# Substitutions in a nanobody against FeoA

The target is the iron transporter FeoA from the Terrabacteria group.

Target sequence: MYLCDGTVGNSYKVKEIKLPINIEKRLEALGMTQGTPIEVLNSKGHGILIVKIRGTRFALGRNITKNILVG

Starting nanobody, numbered sequentially along the chain: EVQLVESGGGVVQPGGSLRLSCAASGFTISGAFMYWYRQAAGIERELIASIDDKGGTSYVDSVKGRFTISRDNSENTMYLQMNSLRAEDTGLYYCASDDIYLMDRRRVFDFYWGQGTLVTVSS

Co-folded model of the target and the binder:
């Protein structure tokens, strides 16, 4: 499933980031590495999510969340 | 609404020059990372040039010394000056942007593409 379909209150682990490699590297620098839990804190709709990664909160847009495969 | 609109593509002979433009609306480019990608027929889009939030630039080896990325914050526009064009430079050129590393936490982080402008290098 993709992160954009994640449910508020659940955590998901990154399986694959389907974005250009340079963007993948920037997301990895935020802590979005394989096996790292991403907690979905809130949804603004349309695939826009507020998430928590390694204790830090981020608001991620649809073009990012629709391209992150999670498990 | 964020939009990136490329222009300046066309047909040019080998050794020629073109200047591509990427006009941004819906955000201010001065704090963003901006990119040029290109896509030849049958190949995935490849990153060819980038400019960071402080104006630092990076290029892939195949364009280094021939292409120059720049931006004009007052026009909210990024450019790609392409010199010494070769047949292998033929392709669809996209501008892109991200704001993944923002100091201001009040906006949604995302990644944006333009629609592309075609460059054809042929005799």
């Amino acid at each position: 499933m993709y992160l954009c379909d994640g449910t508020v209150g659940n955590s998901y682990k990154v399986k694959e980031i389907k974005l250009p490699i340079n963007i993948e590297k920037r997301l990895e620098a935020l802590g979005m590495t394989q096996g790292t839990p991403i907690e979905v804190l809130n949804s603004k709709g349309h695939g826009i999510l507020i998430v928590k990664i390694r204790g830090t909160r981020f608001a991620l847009g649809r073009n990012i969340t629709k391209n992150i495969l999670v498990g | 609404e964020v939009q990136l609109v490329e222009s300046g593509g066309g047909v040019v002979q080998p050794g020629g020059s073109l200047r591509l433009s990427c006009a941004a609306s819906g955000f201010t480019i001065s704090g963003a990372f901006m990119y040029w990608y290109r896509q030849a027929a049958g190949i995935e889009r490849e990153l060819i040039a980038s400019i960071d939030d402080k104006g630092g630039t990076s290029y892939v080896d195949s364009v280094k010394g021939r292409f120059t990325i720049s931006r004009d914050n007052s026009e909210n526009t990024m450019y790609l000056q392409m010199n010494s064009l070769r047949a292998e430079d033929t392709g669809l050129y996209y501008c892109a942007s991200d704001d993944i590393y923002l100091m201001d936490r009040r906006r949604v982080f995302d990644f944006y593409w333009g629609q592309g402008t075609l460059v054809t290098v042929s005799s």

Nothing here was measured: all structures and effects on binding are computed predictions.

## 1. Y112→N

Y112, in the binder's CDR3 loop, only grazes target N63. Relative to the starting design, our first reference, Y112→N is predicted to weaken binding. The variant cannot be placed reliably on FeoA, and so faint a contact does not explain the loss.

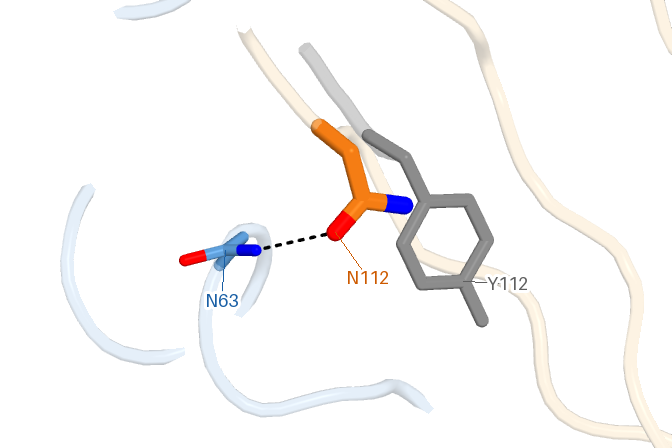
Y112→N beside target N63, with the old side chain gray, the new one orange and target residues blue. Only one of the repeated predictions is pictured each time, with dashes for its possible hydrogen bonds; the discussion ignores those that don't recur across predictions.

## 2. Y112→L

Leucine now replaces the same tyrosine at the edge of target N63. Carrying Y112→L, the nanobody is expected to be a weaker binder than the reference. Its position is uncertain, but hydrophobicity alone seems not to replace the ring.

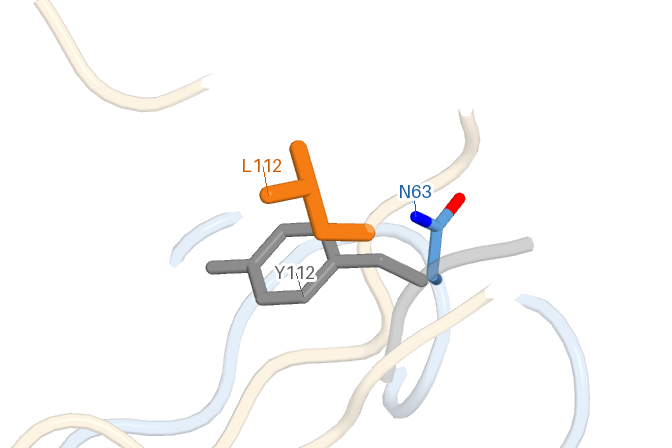
Y112→L next to target N63.

## 3. D110→P

CDR3's D110 rests against target G61 and N63 and hydrogen-bonds to the backbone of N63 and I64. For D110→P, the predicted verdict is unfavorable. No dependable binding geometry emerges, plausibly because proline's side chain cannot accept those hydrogen bonds.

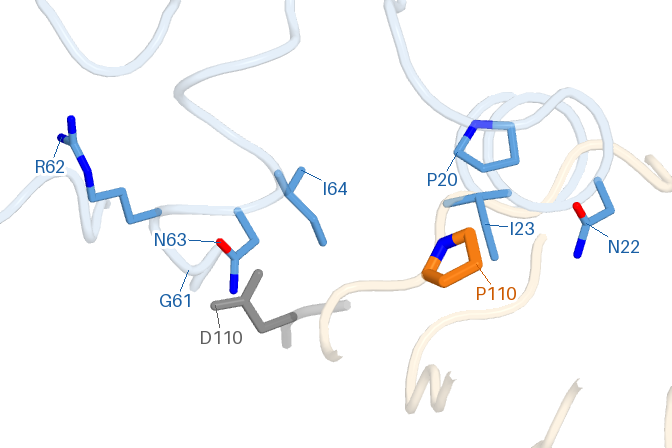
D110→P overlaid on the reference pose, with target P20, N22, I23 and G61 to I64.

## 4. D98→Y

D98, also in CDR3, touches I23 and R26 on a target helix, forming a salt bridge with R26. The D98→Y variant is predicted to bind more tightly than the reference and takes its place. Y98 gives up the salt bridge but still meets both residues and reaches target I64. A ring probably suits these isoleucines and arginine's hydrocarbon stem better than a short, charged side chain does.

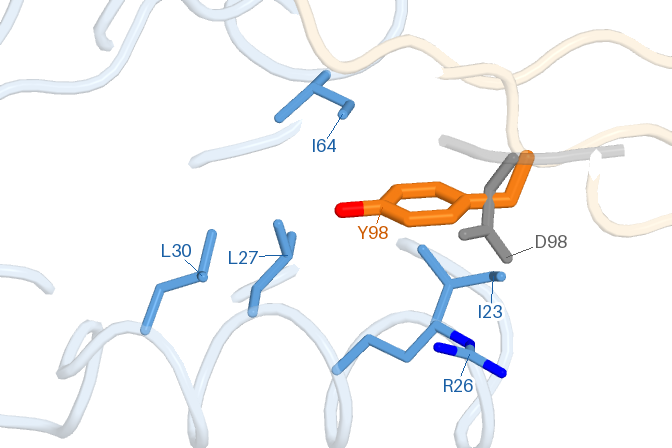
D98→Y among target I23, R26, L27, L30 and I64.

## 5. Y35→R

In CDR1, Y35 lies against target I23 and hydrogen-bonds to R26. Compared with the new reference, Y35→R is predicted to bind far worse. Its contacts are unresolved, but a positive charge may be unwelcome between the target's isoleucine and arginine.

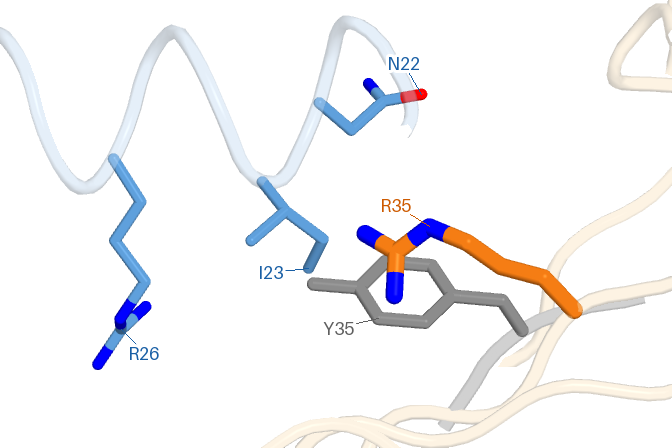
Y35→R near target N22, I23 and R26.

## 6. F111→T

CDR3's F111 covers target P20 and I23, while its backbone hydrogen-bonds to N63. With F111→T, the nanobody is modelled as a much weaker binder than the reference. No clear arrangement emerges. Threonine is probably too small and polar to cover this nonpolar patch.

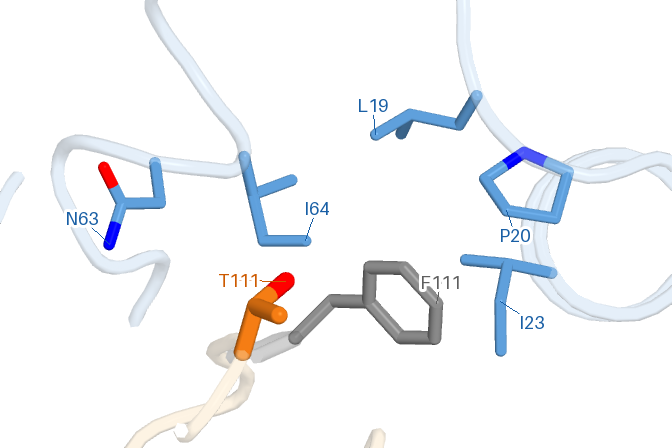
F111→T with target L19, P20, I23, N63 and I64.

## 7. D110→I

In the current reference, binder D110 hydrogen-bonds to the backbone of target R62, N63 and I64, where a helix begins. The computed verdict on D110→I is strongly unfavorable, and the placement is unreliable. Aspartate often caps the exposed backbone NH groups at the start of a helix, and isoleucine probably leaves that job undone.

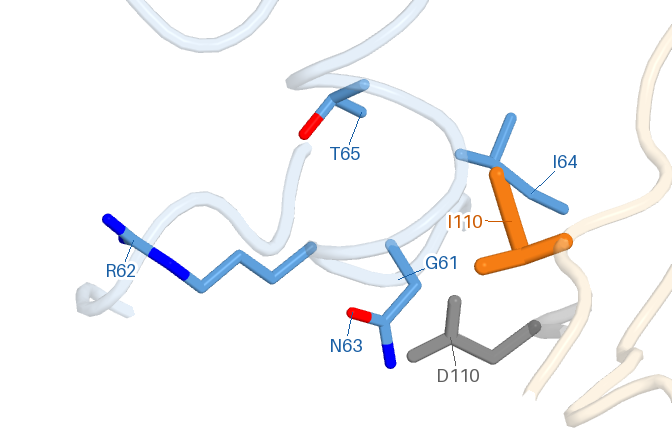
D110→I laid onto the reference pose beside target G61 to T65.

## 8. Y98→K

Binder Y98 sits against target I23, R26 and I64. The Y98→K variant is expected to bind far less tightly than the reference. Where it would sit is unclear, but lysine lacks the ring's broad surface and may repel target R26.

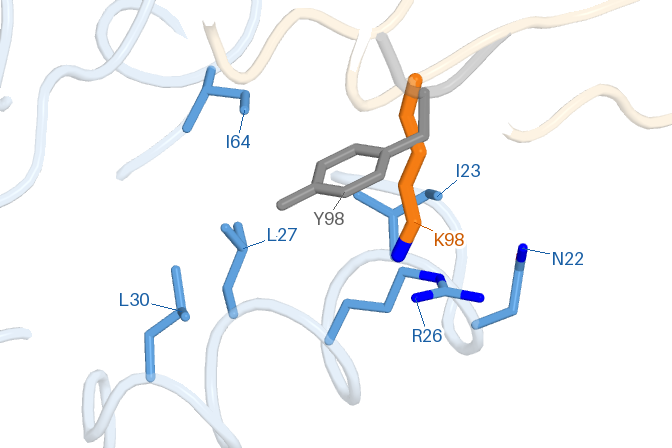
Y98→K superimposed on the reference pose, near target I23, R26, L27, L30 and I64.

## 9. D110→L

Leucine replaces binder D110, the hydrogen-bond partner of the target backbone at R62 to I64. Against the reference, D110→L is predicted to bind far worse. No trustworthy complex results. Leucine resembles aspartate in shape, which suggests that the missing oxygens matter.

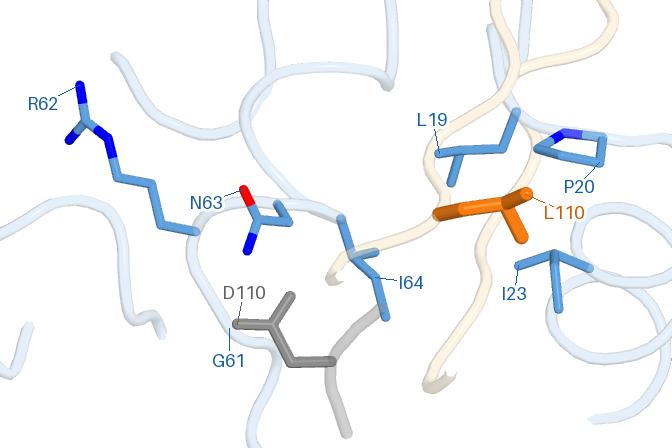
D110→L placed on the reference pose, with target L19, P20, I23 and G61 to I64.

## 10. R106→M/V108→E/F109→R/F111→Y

Within CDR3, R106 has no lasting contact and V108 brushes target A59 to G61. Binder F109 meets target L30, F58 and L60 and pairs backbones with A59 and G61, while binder F111 covers target P20 and I23.

Carrying these substitutions, the nanobody is expected to be a far weaker binder than the reference. Its contacts cannot be assigned. New charges along a largely nonpolar target strand are a plausible cause, though no substitution is isolated.

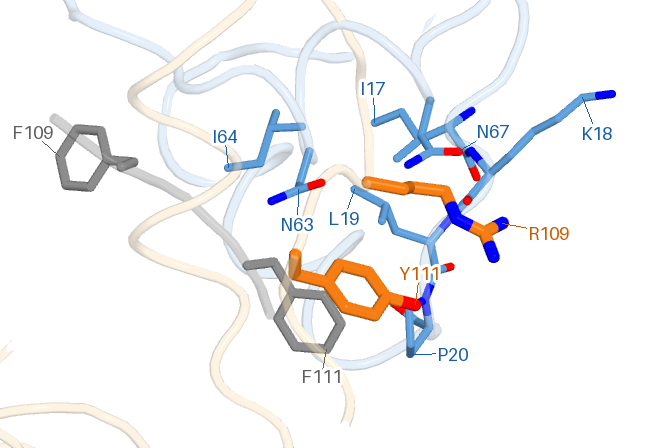
F111→Y and F109→R overlaid on the reference pose, with target I17 to P20, N63, I64 and N67.

## 11. Y101→F/D110→M/F111→T/Y112→Q

In CDR3, Y101 has no regular partner, D110 bonds to the target backbone at R62 to I64, F111 covers target P20 and I23, and Y112 skims target N63. The prediction for this set is strongly unfavorable, with no well-defined complex. F111→T was damaging alone, and losing the aspartate's hydrogen bonds may contribute too.

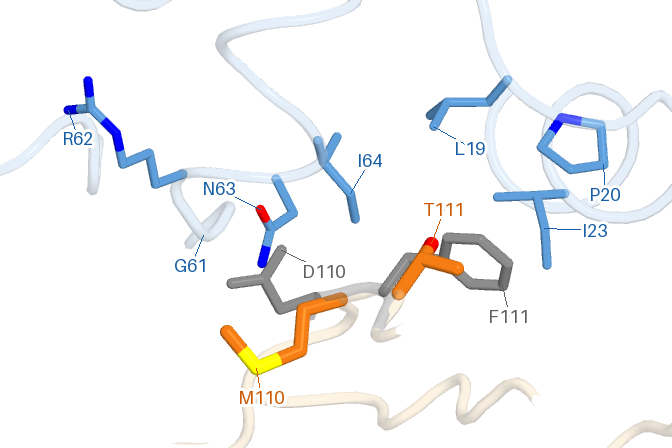
F111→T and D110→M laid onto the reference pose, with target L19, P20, I23 and G61 to I64.

## 12. D110→S

Small, polar serine replaces binder D110 at the backbone of target R62 to I64. The D110→S variant is predicted to bind much less tightly than the reference. Its geometry stays uncertain. Serine can cap helices, but here a lone hydroxyl apparently cannot match the carboxylate's reach and charge.

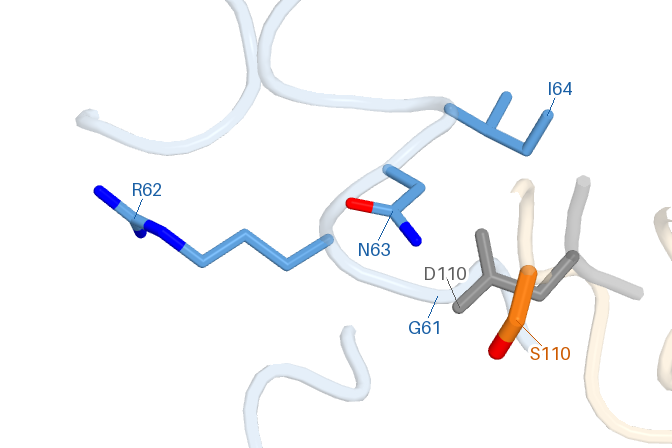
D110→S beside target G61, R62, N63 and I64.

## 13. F33→D/R107→Y/D110→Q/Y112→S

CDR1's F33 leans on target R26. In CDR3, R107 grazes target A59, D110 holds the target backbone at R62 to I64, and Y112 brushes target N63. Relative to the reference, this combination is expected to bind far worse. It has no reliable placement. Losing D110 could be enough, given the earlier variants, but the effects cannot be separated.

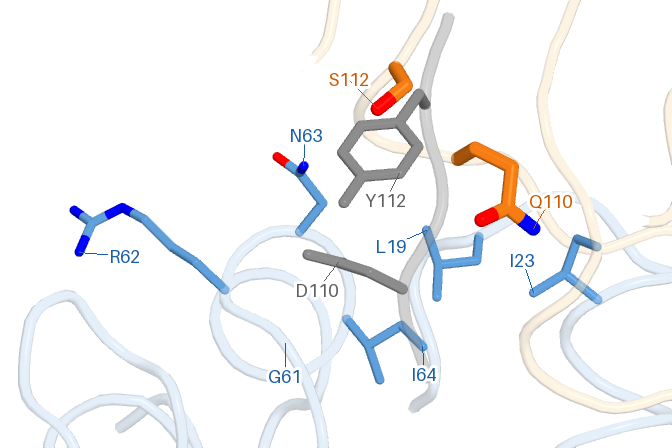
D110→Q and Y112→S superimposed on the reference pose, with target L19, I23 and G61 to I64.

## 14. D104→R/R106→E/F109→L/Y112→N

CDR3's D104 and R106 make no consistent contact. Binder F109 lies against target L30, F58 and L60, and Y112 just reaches target N63. With these substitutions, the nanobody is predicted to be a far stronger binder, and it becomes the reference.

Binder R104 hydrogen-bonds to target H46 and the backbone of K44, while E106 forms a salt bridge with that lysine. Binder L109 keeps the backbone bonds to target A59 and G61 and contacts L60 and I64. Binder N112 hydrogen-bonds to target N63. Elsewhere, V108 settles against target I48 and L60, and F111 reaches target L19.

The added polar contacts plausibly help, but no single substitution can take the credit. Y112→N alone was unfavorable in the starting design, so either its effect depends on context or the others outweigh it.

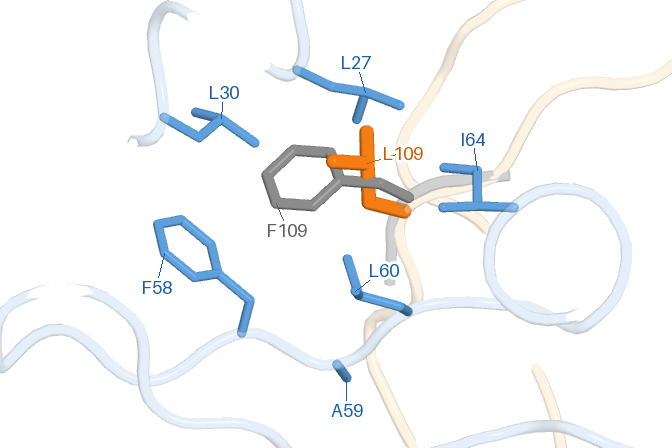
F109→L among target L27, L30, F58, A59, L60 and I64.

## 15. Y35→M/E106→Q/F111→T/N112→Q

On the binder, Y35 contacts target I23 and R26, E106 pairs with target K44, F111 covers target L19, P20 and I23, and N112 bonds to target N63. The modelled verdict on replacing them together is strongly unfavorable.

M35 still touches target I23 but loses the hydrogen bond to R26. Q106 trades the salt bridge for contact with target A59, T111 keeps only its backbone bond, and Q112 has no stable partner. Binder F33 gains contact with target N22, but Y37, M103 and D110 lose their links to target N22, I48 and R62, respectively. The drop probably reflects these losses together.

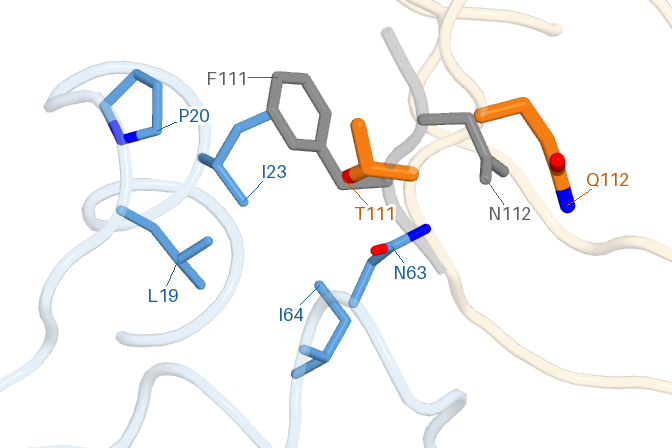
F111→T and N112→Q with target L19, P20, I23, N63 and I64.

## 16. M103→Y

CDR3's M103 rests on I48 in a target strand. The M103→Y variant is expected to bind more tightly than the reference and is carried forward. Y103 spans target I48 and K44. Its broader surface may outweigh the contacts lost between R104 and target H46 and between F111 and target L19.

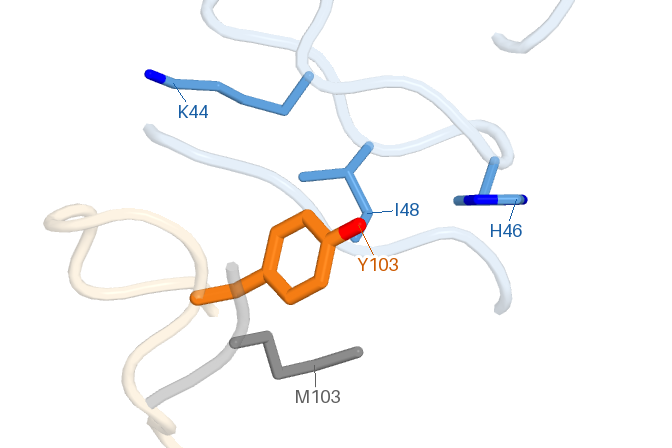
M103→Y beside target K44, H46 and I48.

## 17. L109→M

Binder L109 touches target L60 and I64 and pairs backbones with A59 and G61. Relative to the reference, L109→M is predicted to weaken binding. M109 keeps the pairing and target L60, exchanging I64 for L30 and F58. Binder V108 loses target L60, while R104 gains packing against target K44. Branched leucine may seat the loop better, though the contacts do not settle it.

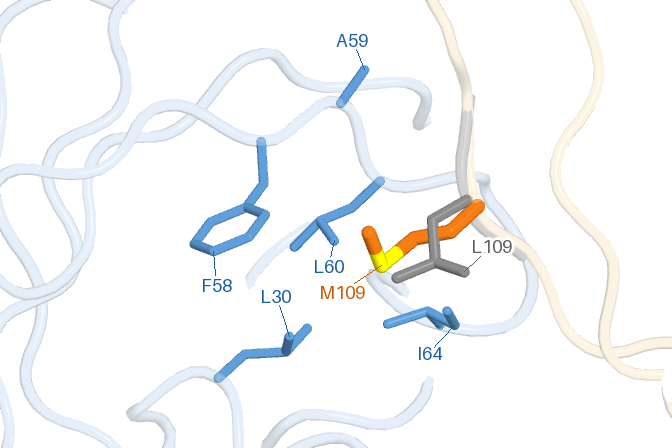
L109→M among target L30, F58, A59, L60 and I64.

## What FeoA wants from a binder

The best design is variant 16, carrying D98→Y/M103→Y/D104→R/R106→E/F109→L/Y112→N. It is predicted to bind far better than the start, with a confidently modelled interface.

Final sequence: EVQLVESGGGVVQPGGSLRLSCAASGFTISGAFMYWYRQAAGIERELIASIDDKGGTSYVDSVKGRFTISRDNSENTMYLQMNSLRAEDTGLYYCASYDIYLYRRERVLDFNWGQGTLVTVSS

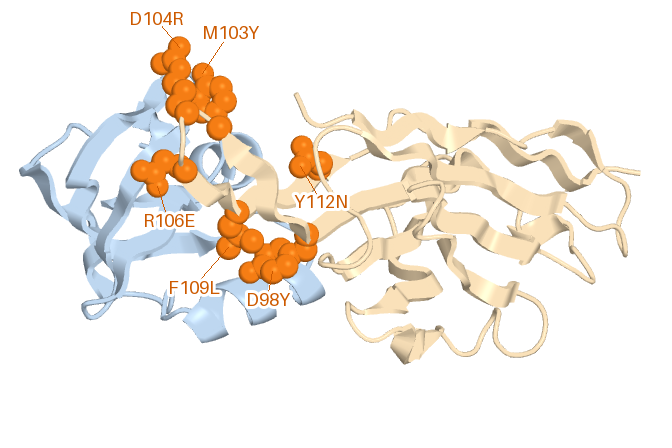
The final complex, with FeoA pale blue, the binder pale orange and side chains that differ from the start as orange spheres.

The predictions favor aromatic side chains around target P20, I23 and R26, especially binder Y35, Y98 and F111. Binder F33, Y37, L47 and W113 also line this region, though none was varied alone.

They also favor a CDR3 anchored to the target's backbone. Binder position 109 pairs with target A59 and G61, with leucine preferred to methionine and nonpolar V108 alongside. Binder D110 appears to cap the helix starting at target R62, and every replacement tried fared worse.

Near target K44 and I48, tyrosine is preferred to methionine at binder position 103. The final model also has E106 forming salt bridges with target K44 and R57, R104 bonding to the backbone of target K44, and N112 bonding to target N63. These three gained support only as a group with L109.

The predictions argue against positive charges at binder positions 35 and 98, a small polar residue at 111 and giving up aspartate at 110. Less certainly, they also discourage charges at 108 and 109.